This target presents a strand-rich surface with a mixed character. Three arginines (Arg57, Arg61 and Arg72) offer positive charge, Glu49 sets a negative charge among them, and Phe44, Phe52, Trp74 and Tyr105 add aromatic surface. A binder must answer each charge with its opposite while still covering the greasy patches between them.

The target is a DUF2690 domain-containing protein from Streptomyces, and the binder is an antibody Fv. Structures and binding outcomes alike are computed predictions, not measurements. Binder residues carry the prefix H: (heavy chain) or L: (light chain), and numbering is sequential along each chain.

Target sequence: MFTAMPYVRESAAGPTVAPPGCRGAACDGEDPESQGCTTPGTDFGAVAEAAFPGGARMEIRHSAHCGALWARVWLAQDRDRIELRVPGRPTRQAVVRDRHDADGYVCTRMTGGAPEGAEACLLPADGGPERCFTA

Starting Fv sequence: VH: QVQLKESGPGLVQPSQTLSLTCTVSGFSLTDYGVNWVRQATGRGLEWMGGVLIDGSSNYNSALKSRLTITRDTSKSQVFLKMHSLQSEDTATYYCARGHRPKLPDLGDMGAWGQGTTVTVSS VL: DIQMTQSPASLSASLGETVTIECRASEDIVNALAWYQQKPGKSPQLLIYNADNLHTGVPSRFSGSGSGTQYSLKINSLQSEDVASYFCQHTAKTPYTFGGGTKLELK

Co-folded model of the target and the binder:
């Protein structure tokens, strides 16, 4: 029976991946990059995605290394808002502040938790209906 | 002068693992995601998955259990490994990059390699 | 998974004619639709993204249209260099499935 995973060397040189800066609820309100939640060689990425009318796209992202989630949006309009809703956790929001943000991408801060039941929503600046998708 | 080039074995046997390399030039893997797409004669094109600009990967759920896509940004290479090959995996395999820089998803595929043909024979 | 149904499977047309290729998605893909051209023995090349935006360098005789579940690629004033297979693809959510292709031949 296969009982151990072999040690895998990643392109980020060094022995093992450093511990994350936060785990679970300790990640609430923190930035995923600064906490090492997107470190090469760790398990992170999109757990759900959606395309929206008008061309905007959004993902719910998860880091198993940190045990936390965040949302990010791109191709959105100025002043659009996004929310990440994780069951039992406070809602995280971010706003596309201007055209510069809209030409790149905008992330919420993290919320600790597992992907199951997480929801992300786009709230249009023009007052149109929110549109949501789940992990 | 964006270029992508696939390399790997042309002939493999059933149950073996396929290993392909996509070598890129003219752009950085931290600026563009790279997809893998295959084309079997008479079956059309199938998106397999890709590696995003942040180094995470996304997969076609039908292949996810046996497929791993990784990269080495310092060597400008993207790798595909697929276990448990079957005759249905015979195809031309392409790597392809998004058409706009810095997008966090895999995007529409604006530049393609020339493809490498893989035959799975008994 | 979102299925893409492409029609016709093959098409013969004369120089100068206008041709239309259809692509239907099994659910709303909100214009997340690309068209590709593949000439014999070559790799696919992007023609159109977001349903109706021409990719850089693509001749203006190509155009895309549609919304919801129904999309079209139109080639005006067909030229000999347009002999190819054409594929649609959605990018609304994974997996990013392709249509079955349309082989365009010159009469």
């Amino acid at each position: 029976m296969f009982t151990a995973m072999p040690y895998v060397r990643e392109s980020a040189a060094g022995p093992t991946v450093a511990p994350p800066g936060c785990r679970g609820a300790a990640c609430d309100g923190e930035d995923p990059e600064s906490q090492g939640c997107t470190t090469p060689g760790t398990d992170f990425g999109a757990v759900a995605e959606a395309a929206f009318p008008g061309g905007a796209r959004m993902e719910i992202r998860h880091s198993a290394h940190c045990g936390a989630l965040w949302a990010r949006v791109w191709l959105a309009q100025d002043r659009d808002r996004i929310e990440l809703r994780v069951p039992g956790r406070p809602t995280r929001q971010a706003v596309v502040r201007d055209r510069h943000d809209a030409d790149g991408y905008v992330c919420t801060r993290m919320t600790g938790g597992a992907p199951e039941g997480a929801e992300a929503c786009l709230l249009p600046a023009d007052g149109g209906p929110e549109r949501c998708f789940t992990a | 002068q964006v270029q992508l080039k696939e390399s790997g074995p042309g002939l493999v046997q059933p149950s073996q693992t396929l290993s392909l390399t996509c070598t890129v030039s003219g752009f950085s893997l931290t600026d563009y995601g790279v997809n893998w797409v295959r084309q079997a004669t008479g079956r059309g094109l199938e998106w397999m998955g890709g590696v995003l600009i942040d180094g995470s990967s996304n997969y076609n759920s039908a292949l996810k259990s046996r497929l791993t896509i990784t990269r080495d940004t310092s060597k400008s290479q993207v790798f595909l490994k697929m276990h448990s090959l079957q005759s249905e995996d015979t195809a031309t395999y392409y790597c392809a990059r998004g058409h706009r820089p810095k997008l966090p998803d895999l995007g529409d595929m604006g530049a393609w390699g020339q493809g490498t043909t893989v035959t799975v024979s008994s | 998974d979102i299925q893409m149904t492409q029609s016709p499977a093959s098409l013969s047309a004369s120089l100068g004619e206008t041709v239309t290729i259809e692509c239907r998605a099994s659910e709303d893909i909100v214009n997340a639709l690309a068209w590709y051209q593949q000439k014999p023995g070559k790799s696919p090349q992007l023609l159109i993204y977001n349903a109706d935006n021409l990719h850089t360098g693509v001749p203006s005789r190509f155009s895309g249209s549609g919304s919801g579940t129904q999309y079209s690629l139109k080639i005006n004033s067909l030229q000999s260099e347009d002999v190819a297979s054409y594929f649609c693809q959605h990018t609304a959510k994974t997996p990013y499935t392709f249509g079955g292709g349309t082989k365009l031949e010159l009469k």

In the starting model, H:Asp54 forms salt bridges with target Arg61 and Arg72, and H:Asp105 forms one with Arg57. L:Tyr96 hydrogen-bonds to Glu49, while L:Val30 covers Ala51, Phe52 and Pro53. This design is the first reference; a variant takes over that role only if it is predicted to bind better.

### Trial 1: H:Asp54, H:Asp105 and L:Val30

The replacements are glycine for H:Asp54 in CDR-H2, asparagine for H:Asp105 in CDR-H3 and alanine for L:Val30 in CDR-L1. Together they underperform the reference in silico. The two aspartates pair with target arginines, and the valine packs on Ala51, Phe52 and Pro53. The variant has no reliably modelled pose, but lost negative charge is a likely contributor. The reference stays.

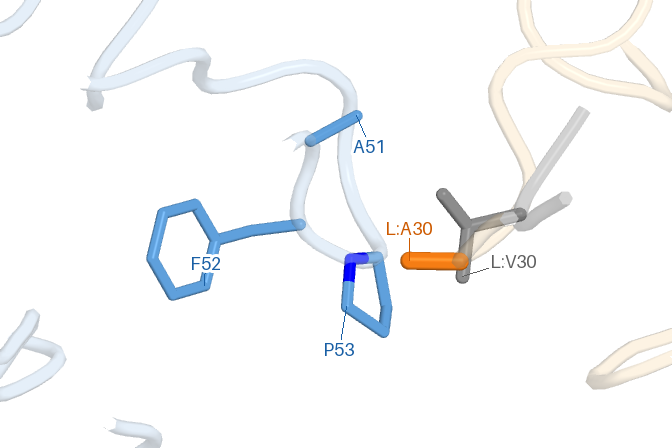
Alanine in place of L:Val30, with the old side chain in gray, the new one in orange and target Ala51, Phe52 and Pro53 in blue. Only one of the repeated predictions is pictured each time, with dashes for its possible hydrogen bonds; only those that persist from model to model count as bonds in the text.

### Trial 2: H:Asp54 and H:Ser56

Tyrosine goes in place of both H:Asp54 and H:Ser56, two CDR-H2 positions. Predicted binding is weaker, and the reference is kept. H:Asp54 bridges Arg61 and Arg72; H:Ser56 packs on Phe44 and hydrogen-bonds to Arg61. Tyrosine is aromatic but uncharged, so it probably cannot replace the aspartate's pairing with the arginines. The new contacts are too uncertain to read.

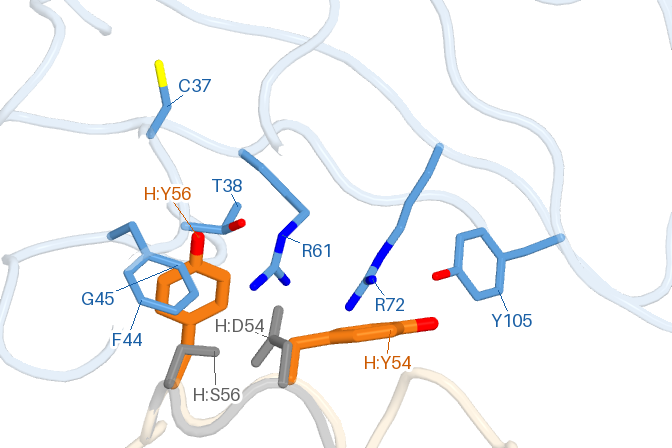
Tyrosine in place of H:Asp54 and H:Ser56, laid onto the earlier pose near target Phe44, Arg61 and Arg72.

### Trial 3: H:Asp54 and H:Pro104

Here phenylalanine replaces H:Asp54, and leucine replaces H:Pro104 in CDR-H3. The pair is expected to reduce affinity, so neither is carried forward. The proline rests against Arg72, Trp74 and Tyr105, while the aspartate holds its two arginines. Phenylalanine has no charge to offer them, a plausible reason for the drop, though leucine's share is unknown and the variant's pose is unclear.

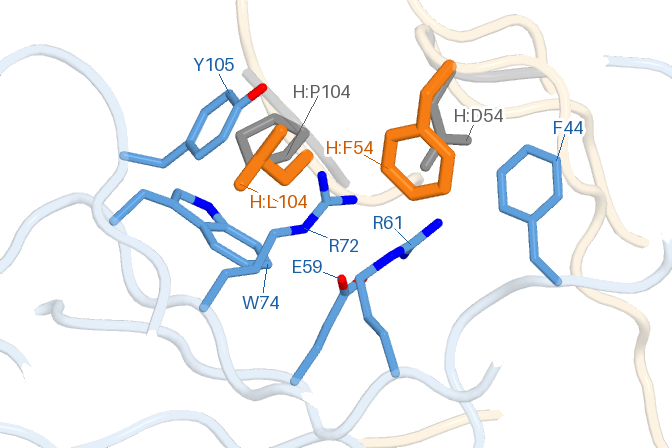
Phenylalanine in place of H:Asp54 and leucine in place of H:Pro104, laid onto the earlier pose near target Arg61, Arg72, Trp74 and Tyr105.

### Trial 4: H:Leu103 and H:Pro104

In CDR-H3, glycine takes the place of H:Leu103 and arginine that of H:Pro104. This variant also underperforms in silico, leaving the reference unchanged. H:Leu103 packs on Trp74, beside the proline's contacts with Arg72, Trp74 and Tyr105. Glycine removes a greasy side chain and arginine brings positive charge toward Arg72; either could hurt, but no dependable model separates them.

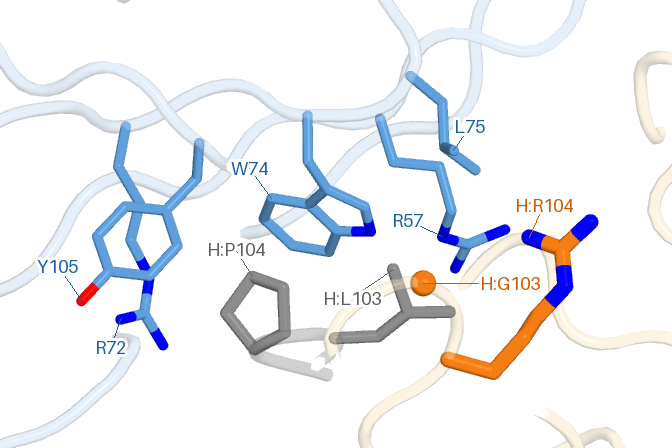
Glycine in place of H:Leu103 and arginine in place of H:Pro104, laid onto the earlier pose near target Arg72, Trp74 and Tyr105.

### Trial 5: H:Asp54, H:Ser57 and L:Tyr96

Three replacements come together: glutamate for H:Asp54, proline for H:Ser57 in CDR-H2, and arginine for L:Tyr96 in CDR-L3. The variant outperforms the reference in silico, and all three are carried forward. H:Glu54 keeps both salt bridges, to Arg61 and Arg72. H:Pro57, where serine had no steady contact, lightly grazes Phe44, Gly45 and Ala46.

L:Arg96 exchanges the tyrosine's hydrogen bond and packing for a salt bridge with Glu49, although it also sits near the like-charged Arg57. The whole pose shifts: L:Ala92 gains a backbone hydrogen bond with Ala51, L:Thr94 loses its backbone bond to Glu49, and H:Asp105 comes near that same acid. The new opposite-charge pair may help, but no single replacement can claim the gain.

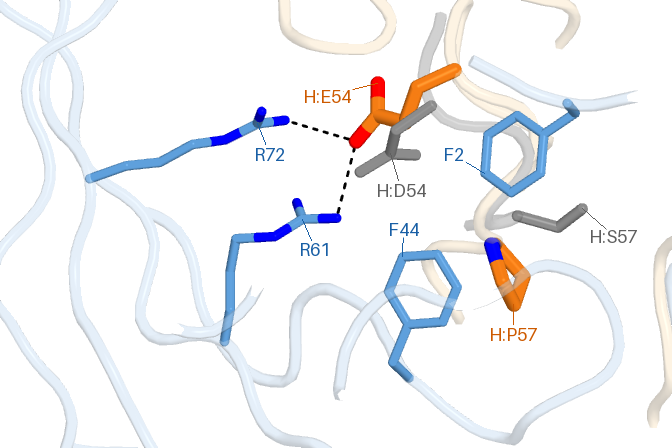
Glutamate in place of H:Asp54 and proline in place of H:Ser57, near target Phe44, Arg61 and Arg72.

### Trial 6: H:Leu52, H:Asp105 and L:Arg96

Alanine now replaces H:Leu52 in CDR-H2, glutamate replaces H:Asp105, and glutamate replaces L:Arg96. Predicted binding is much weaker, so the reference holds. H:Leu52 only skims Glu59, Arg61 and Arg72, whereas L:Arg96 bridges Glu49. Glutamate at that light-chain position would set acid against acid, the likeliest problem here, though the model gives no firm new contacts.

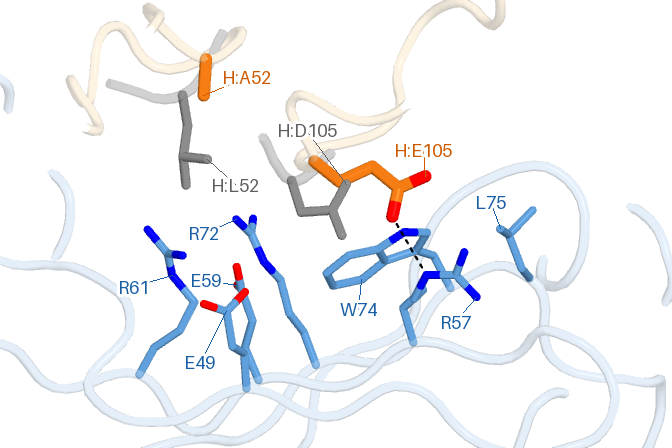
Alanine in place of H:Leu52 and glutamate in place of H:Asp105, near target Glu49, Arg57, Arg61 and Arg72.

### Trial 7: H:Asn58 and H:Asp105

The replacements are aspartate for H:Asn58 in CDR-H2 and glutamate for H:Asp105. The result falls far below the reference, which remains in place. H:Asn58 has only slight contact with Ala46 and Glu49; H:Asp105 bridges Arg57 and packs on Trp74, with Glu49 close by. More negative charge near Glu49 might be unfavorable, but without a trusted pose the size of the drop is unexplained.

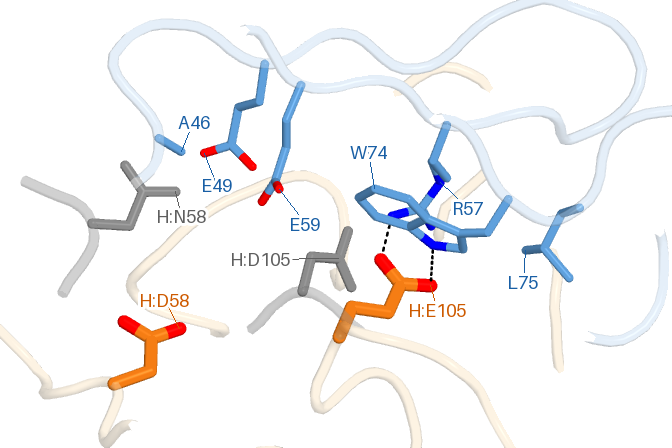
Aspartate in place of H:Asn58 and glutamate in place of H:Asp105, near target Ala46, Glu49, Arg57 and Trp74.

### Trial 8: L:Val30 and L:Ala92

Proline replaces L:Val30, and leucine replaces L:Ala92 in CDR-L3. The pair is expected to reduce affinity greatly, and the reference is retained. The valine covers Ala51, Phe52 and Pro53, while L:Ala92 and Ala51 share a hydrogen bond between backbones. Leucine's extra bulk may disturb that close approach, but the altered interface cannot be modelled with confidence.

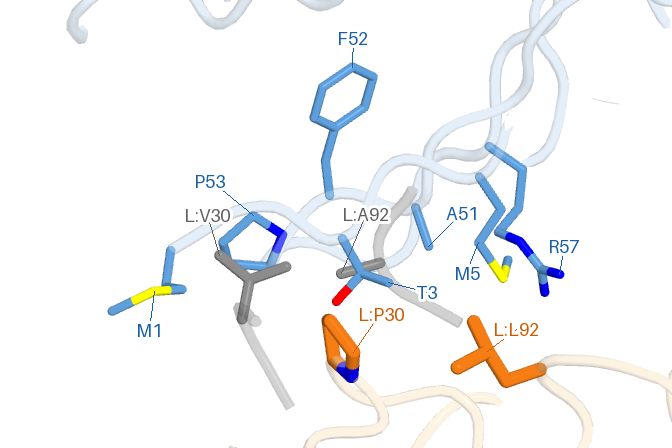
Proline in place of L:Val30 and leucine in place of L:Ala92, near target Ala51, Phe52 and Pro53.

### Trial 9: H:Ser56 and L:Thr94

With histidine in place of H:Ser56 and isoleucine in place of L:Thr94 in CDR-L3, the variant underperforms by a wide margin in silico. The reference does not change. H:Ser56 packs on Phe44 and hydrogen-bonds to Arg61; L:Thr94 makes only faint contact with Ala48 and Glu49. Histidine is much larger than serine and may crowd this spot, an inference that no settled pose can confirm.

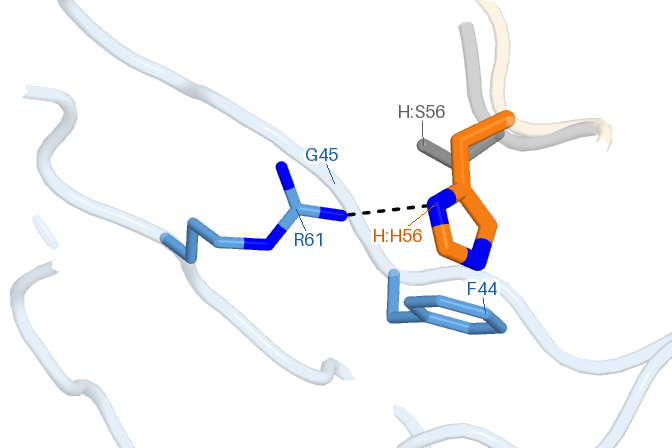
Histidine in place of H:Ser56, near target Phe44, Gly45 and Arg61.

### Trial 10: H:Gly55 and L:Val30

Aspartate replaces H:Gly55 in CDR-H2, and leucine replaces L:Val30. Predicted binding is far weaker, and both replacements are dropped. The glycine has no steady target contact, while the valine packs on Ala51, Phe52 and Pro53. Leucine is greasy too, so polarity does not explain a loss there; its larger size might. The two effects remain tangled, with no clear placement for either side chain.

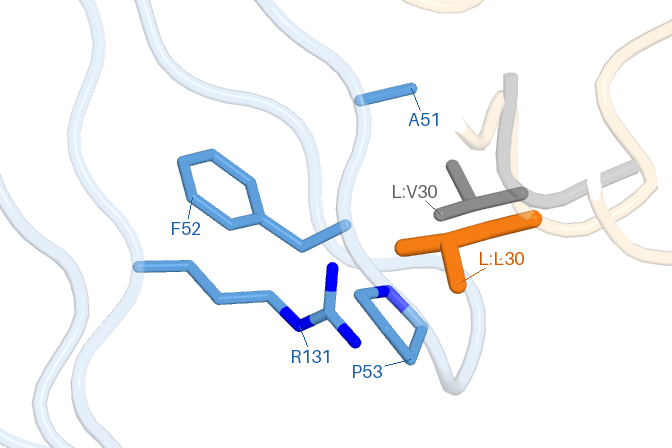
Leucine in place of L:Val30, laid onto the earlier pose near target Ala51, Phe52 and Pro53.

### Trial 11: H:Leu52, H:Gly55 and L:Val30

This variant has glycine for H:Leu52, alanine for H:Gly55 and isoleucine for L:Val30. It underperforms in silico, so the reference stands. H:Gly52 loses the leucine's light contacts with Glu59, Arg61 and Arg72, and H:Ala55 gains none. L:Ile30 still packs on Phe52 and Pro53 but not Ala51. H:Pro104 also loses a backbone hydrogen bond to Arg72. Thinner contact overall is a reasonable explanation.

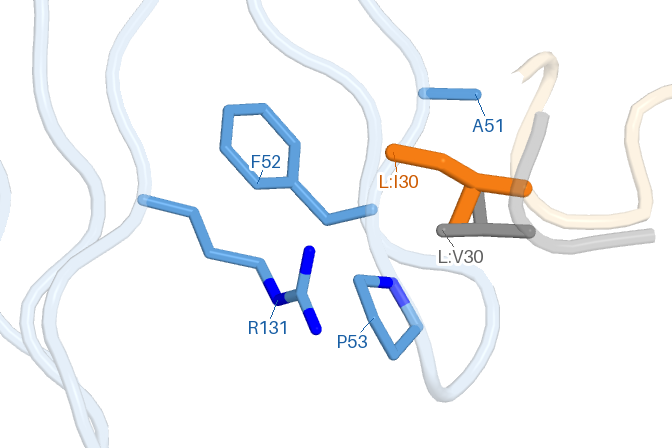
Isoleucine in place of L:Val30, near target Ala51, Phe52 and Pro53.

### Trial 12: H:Asp105 and L:Lys93

Glutamate goes in place of H:Asp105 and tyrosine in place of L:Lys93 in CDR-L3. Predicted binding is about the same, and the reference is kept. H:Glu105 preserves the salt bridge with Arg57 and the packing on Trp74, and is no longer close to Glu49. L:Tyr93 packs on Ala50 and Phe133, where lysine only grazed Glu49 and Ala50. Retained charge pairing fits the level result.

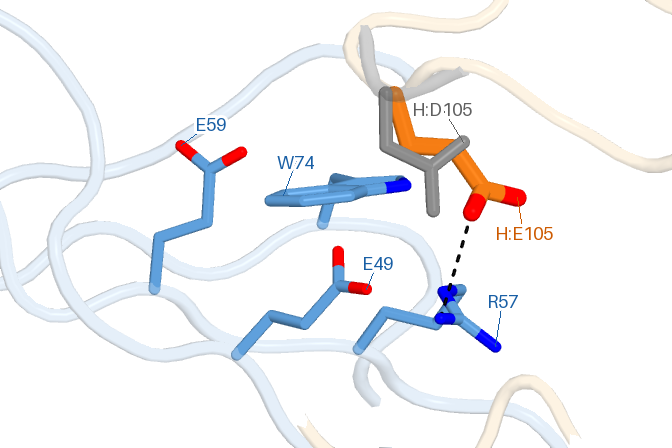
Glutamate in place of H:Asp105, near target Glu49, Arg57 and Trp74.

### Trial 13: H:Glu54, H:Ser56 and L:Asp28

Arginine replaces both H:Glu54 and H:Ser56, and glutamate replaces L:Asp28 in CDR-L1. The combination is expected to reduce affinity sharply, so the reference is unchanged. H:Glu54 bridges Arg61 and Arg72, and H:Ser56 hydrogen-bonds to Arg61. Placing positive charge opposite these arginines probably causes repulsion. L:Asp28 merely skirts Arg131, and glutamate keeps its charge. The resulting pose is unresolved.

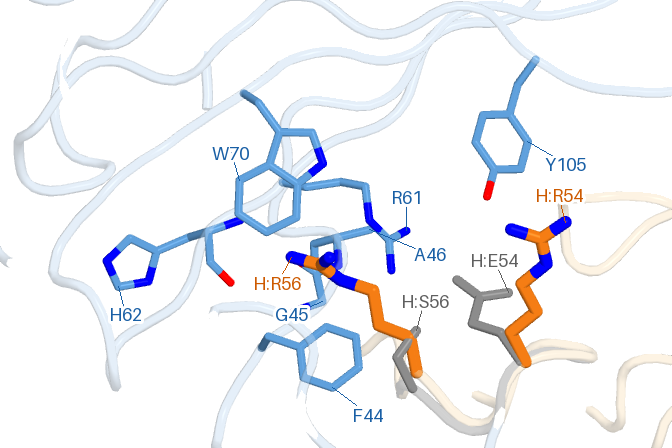
Arginine in place of H:Glu54 and H:Ser56, laid onto the earlier pose near target Phe44, Arg61 and Tyr105.

### Trial 14: H:Leu52 and H:Asn58

In CDR-H2, glutamate replaces H:Leu52 and aspartate replaces H:Asn58. The variant outperforms the reference by a wide margin in silico, and both replacements are carried forward. H:Glu52 turns the leucine's slight contacts into salt bridges with Arg61 and Arg72. H:Asp58, by contrast, lies near the like-charged Glu49.

The pose shifts again. H:Ile53 now packs on Tyr105, H:Pro104 on Arg72 and L:Lys93 on Glu49, while the backbone hydrogen bonds from H:Pro104 to Arg72 and between L:Ala92 and Ala51 disappear. The new salt bridges are the most plausible source of the gain, but the pair is untested separately.

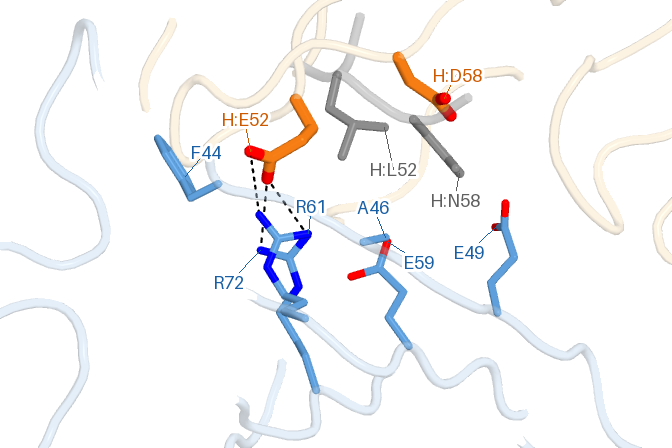
Glutamate in place of H:Leu52 and aspartate in place of H:Asn58, near target Glu49, Arg61 and Arg72.

### Trial 15: H:Asp105 and L:Lys93

Phenylalanine in place of H:Asp105 and asparagine in place of L:Lys93 leave predicted binding roughly level, and the reference stays. H:Phe105 gives up the salt bridge with Arg57 but still packs on Trp74. L:Asn93 touches Glu49 only lightly, and L:Thr94 loses its hydrogen bonds to that acid. H:Pro104 regains a backbone bond to Arg72. Aromatic contact with Trp74 may offset part of the lost charge pairing.

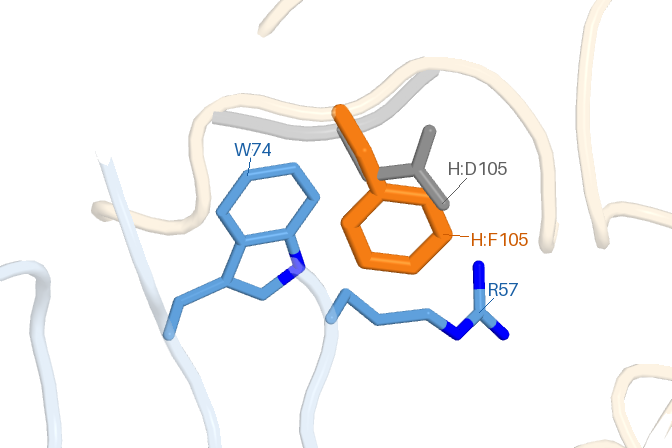
Phenylalanine in place of H:Asp105, near target Arg57 and Trp74.

### Trial 16: H:Glu52, H:Ser56 and L:Val30

Arginine replaces H:Glu52, asparagine replaces H:Ser56, and isoleucine replaces L:Val30. Predicted binding is much weaker, and none is adopted. H:Arg52 bridges Glu59 but faces Arg61 and Arg72 with like charge, a probable cause of the drop. H:Asn56 keeps Phe44 but loses the hydrogen bond to Arg61. L:Ile30 retains the valine's contacts. Elsewhere, H:Ile53 leaves Tyr105 and L:Arg96 loses its bridge to Glu49.

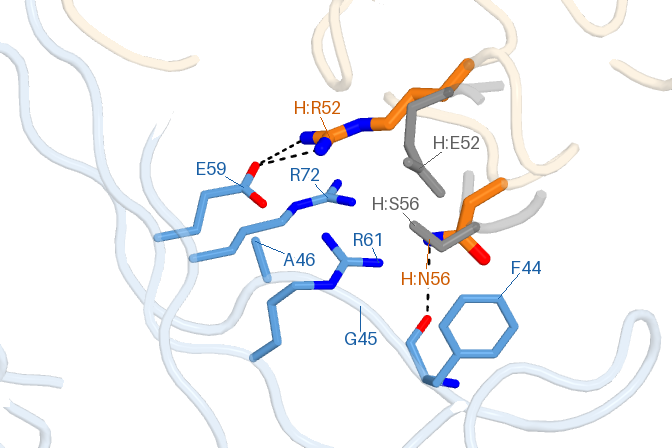
Arginine in place of H:Glu52 and asparagine in place of H:Ser56, near target Phe44, Glu59, Arg61 and Arg72.

### Trial 17: H:Glu54, H:Pro104 and L:Thr94

The replacements are serine for H:Glu54, glutamate for H:Pro104 and leucine for L:Thr94. The variant falls far short of the reference in silico. H:Glu54 bridges Arg61 and Arg72, H:Pro104 packs on Arg72, Trp74 and Tyr105, and L:Thr94 hydrogen-bonds to Glu49 through both backbone and side chain. Serine lacks the charge to pair with the arginines, and leucine cannot hydrogen-bond through its side chain. Their separate costs are unknown, as the new pose is unreliable.

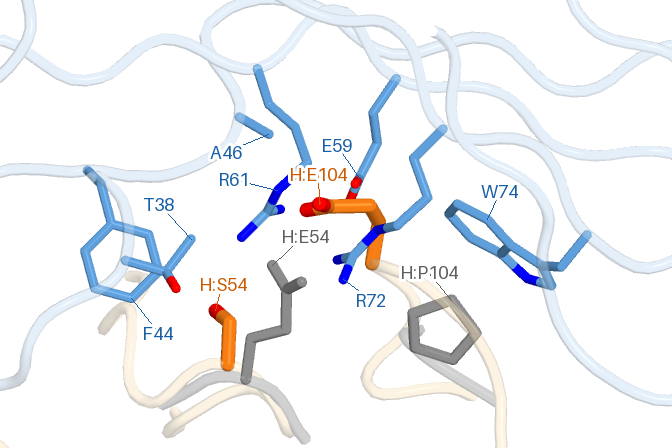
Serine in place of H:Glu54 and glutamate in place of H:Pro104, laid onto the earlier pose near target Arg61, Arg72 and Trp74.

### The final design

The best design overall is the reference set in Trial 14, carrying the replacements from Trials 5 and 14. It is predicted to bind far better than the starting Fv.

Final Fv sequence: VH: QVQLKESGPGLVQPSQTLSLTCTVSGFSLTDYGVNWVRQATGRGLEWMGGVEIEGSPDYNSALKSRLTITRDTSKSQVFLKMHSLQSEDTATYYCARGHRPKLPDLGDMGAWGQGTTVTVSS VL: DIQMTQSPASLSASLGETVTIECRASEDIVNALAWYQQKPGKSPQLLIYNADNLHTGVPSRFSGSGSGTQYSLKINSLQSEDVASYFCQHTAKTPRTFGGGTKLELK

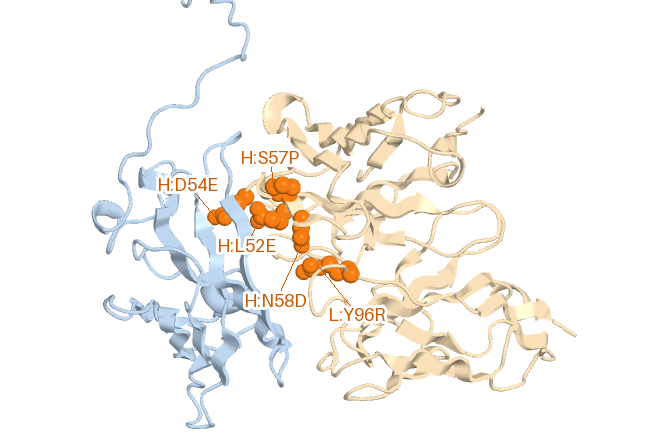
The whole final complex, with the target in pale blue, the binder in pale orange and side chains that differ from the start as orange spheres.

### What this target wants from a binder

The predictions favor acids in CDR-H2 facing Arg61 and Arg72. At H:54, both aspartate and glutamate serve in a reference, while every neutral or positive replacement tried comes in a losing combination. At H:52, glutamate appears in the large gain, while alanine, glycine and arginine all appear in losses. H:Ser56 is best left small and polar: tyrosine, histidine, arginine and asparagine all accompany weaker predictions.

On the light chain, a positive residue at L:96 suits Glu49, and a negative one there is a poor bet. L:Val30 is worth keeping for its cover of Ala51, Phe52 and Pro53, since none of its replacements belongs to an improved design, even when isoleucine preserves the contacts. L:Thr94 likewise appears better kept than exchanged for a greasy residue.

In CDR-H3, H:Leu103 and H:Pro104 supply packing that no tested alternative improves. H:Asp105 is more forgiving: glutamate and phenylalanine can each hold level in some combinations, although glutamate also appears in large losses. H:58 depends on its surroundings too, with aspartate present in both a large loss and the large gain. Because most replacements were tried together, these are leads to test singly, above all the two acids added in CDR-H2.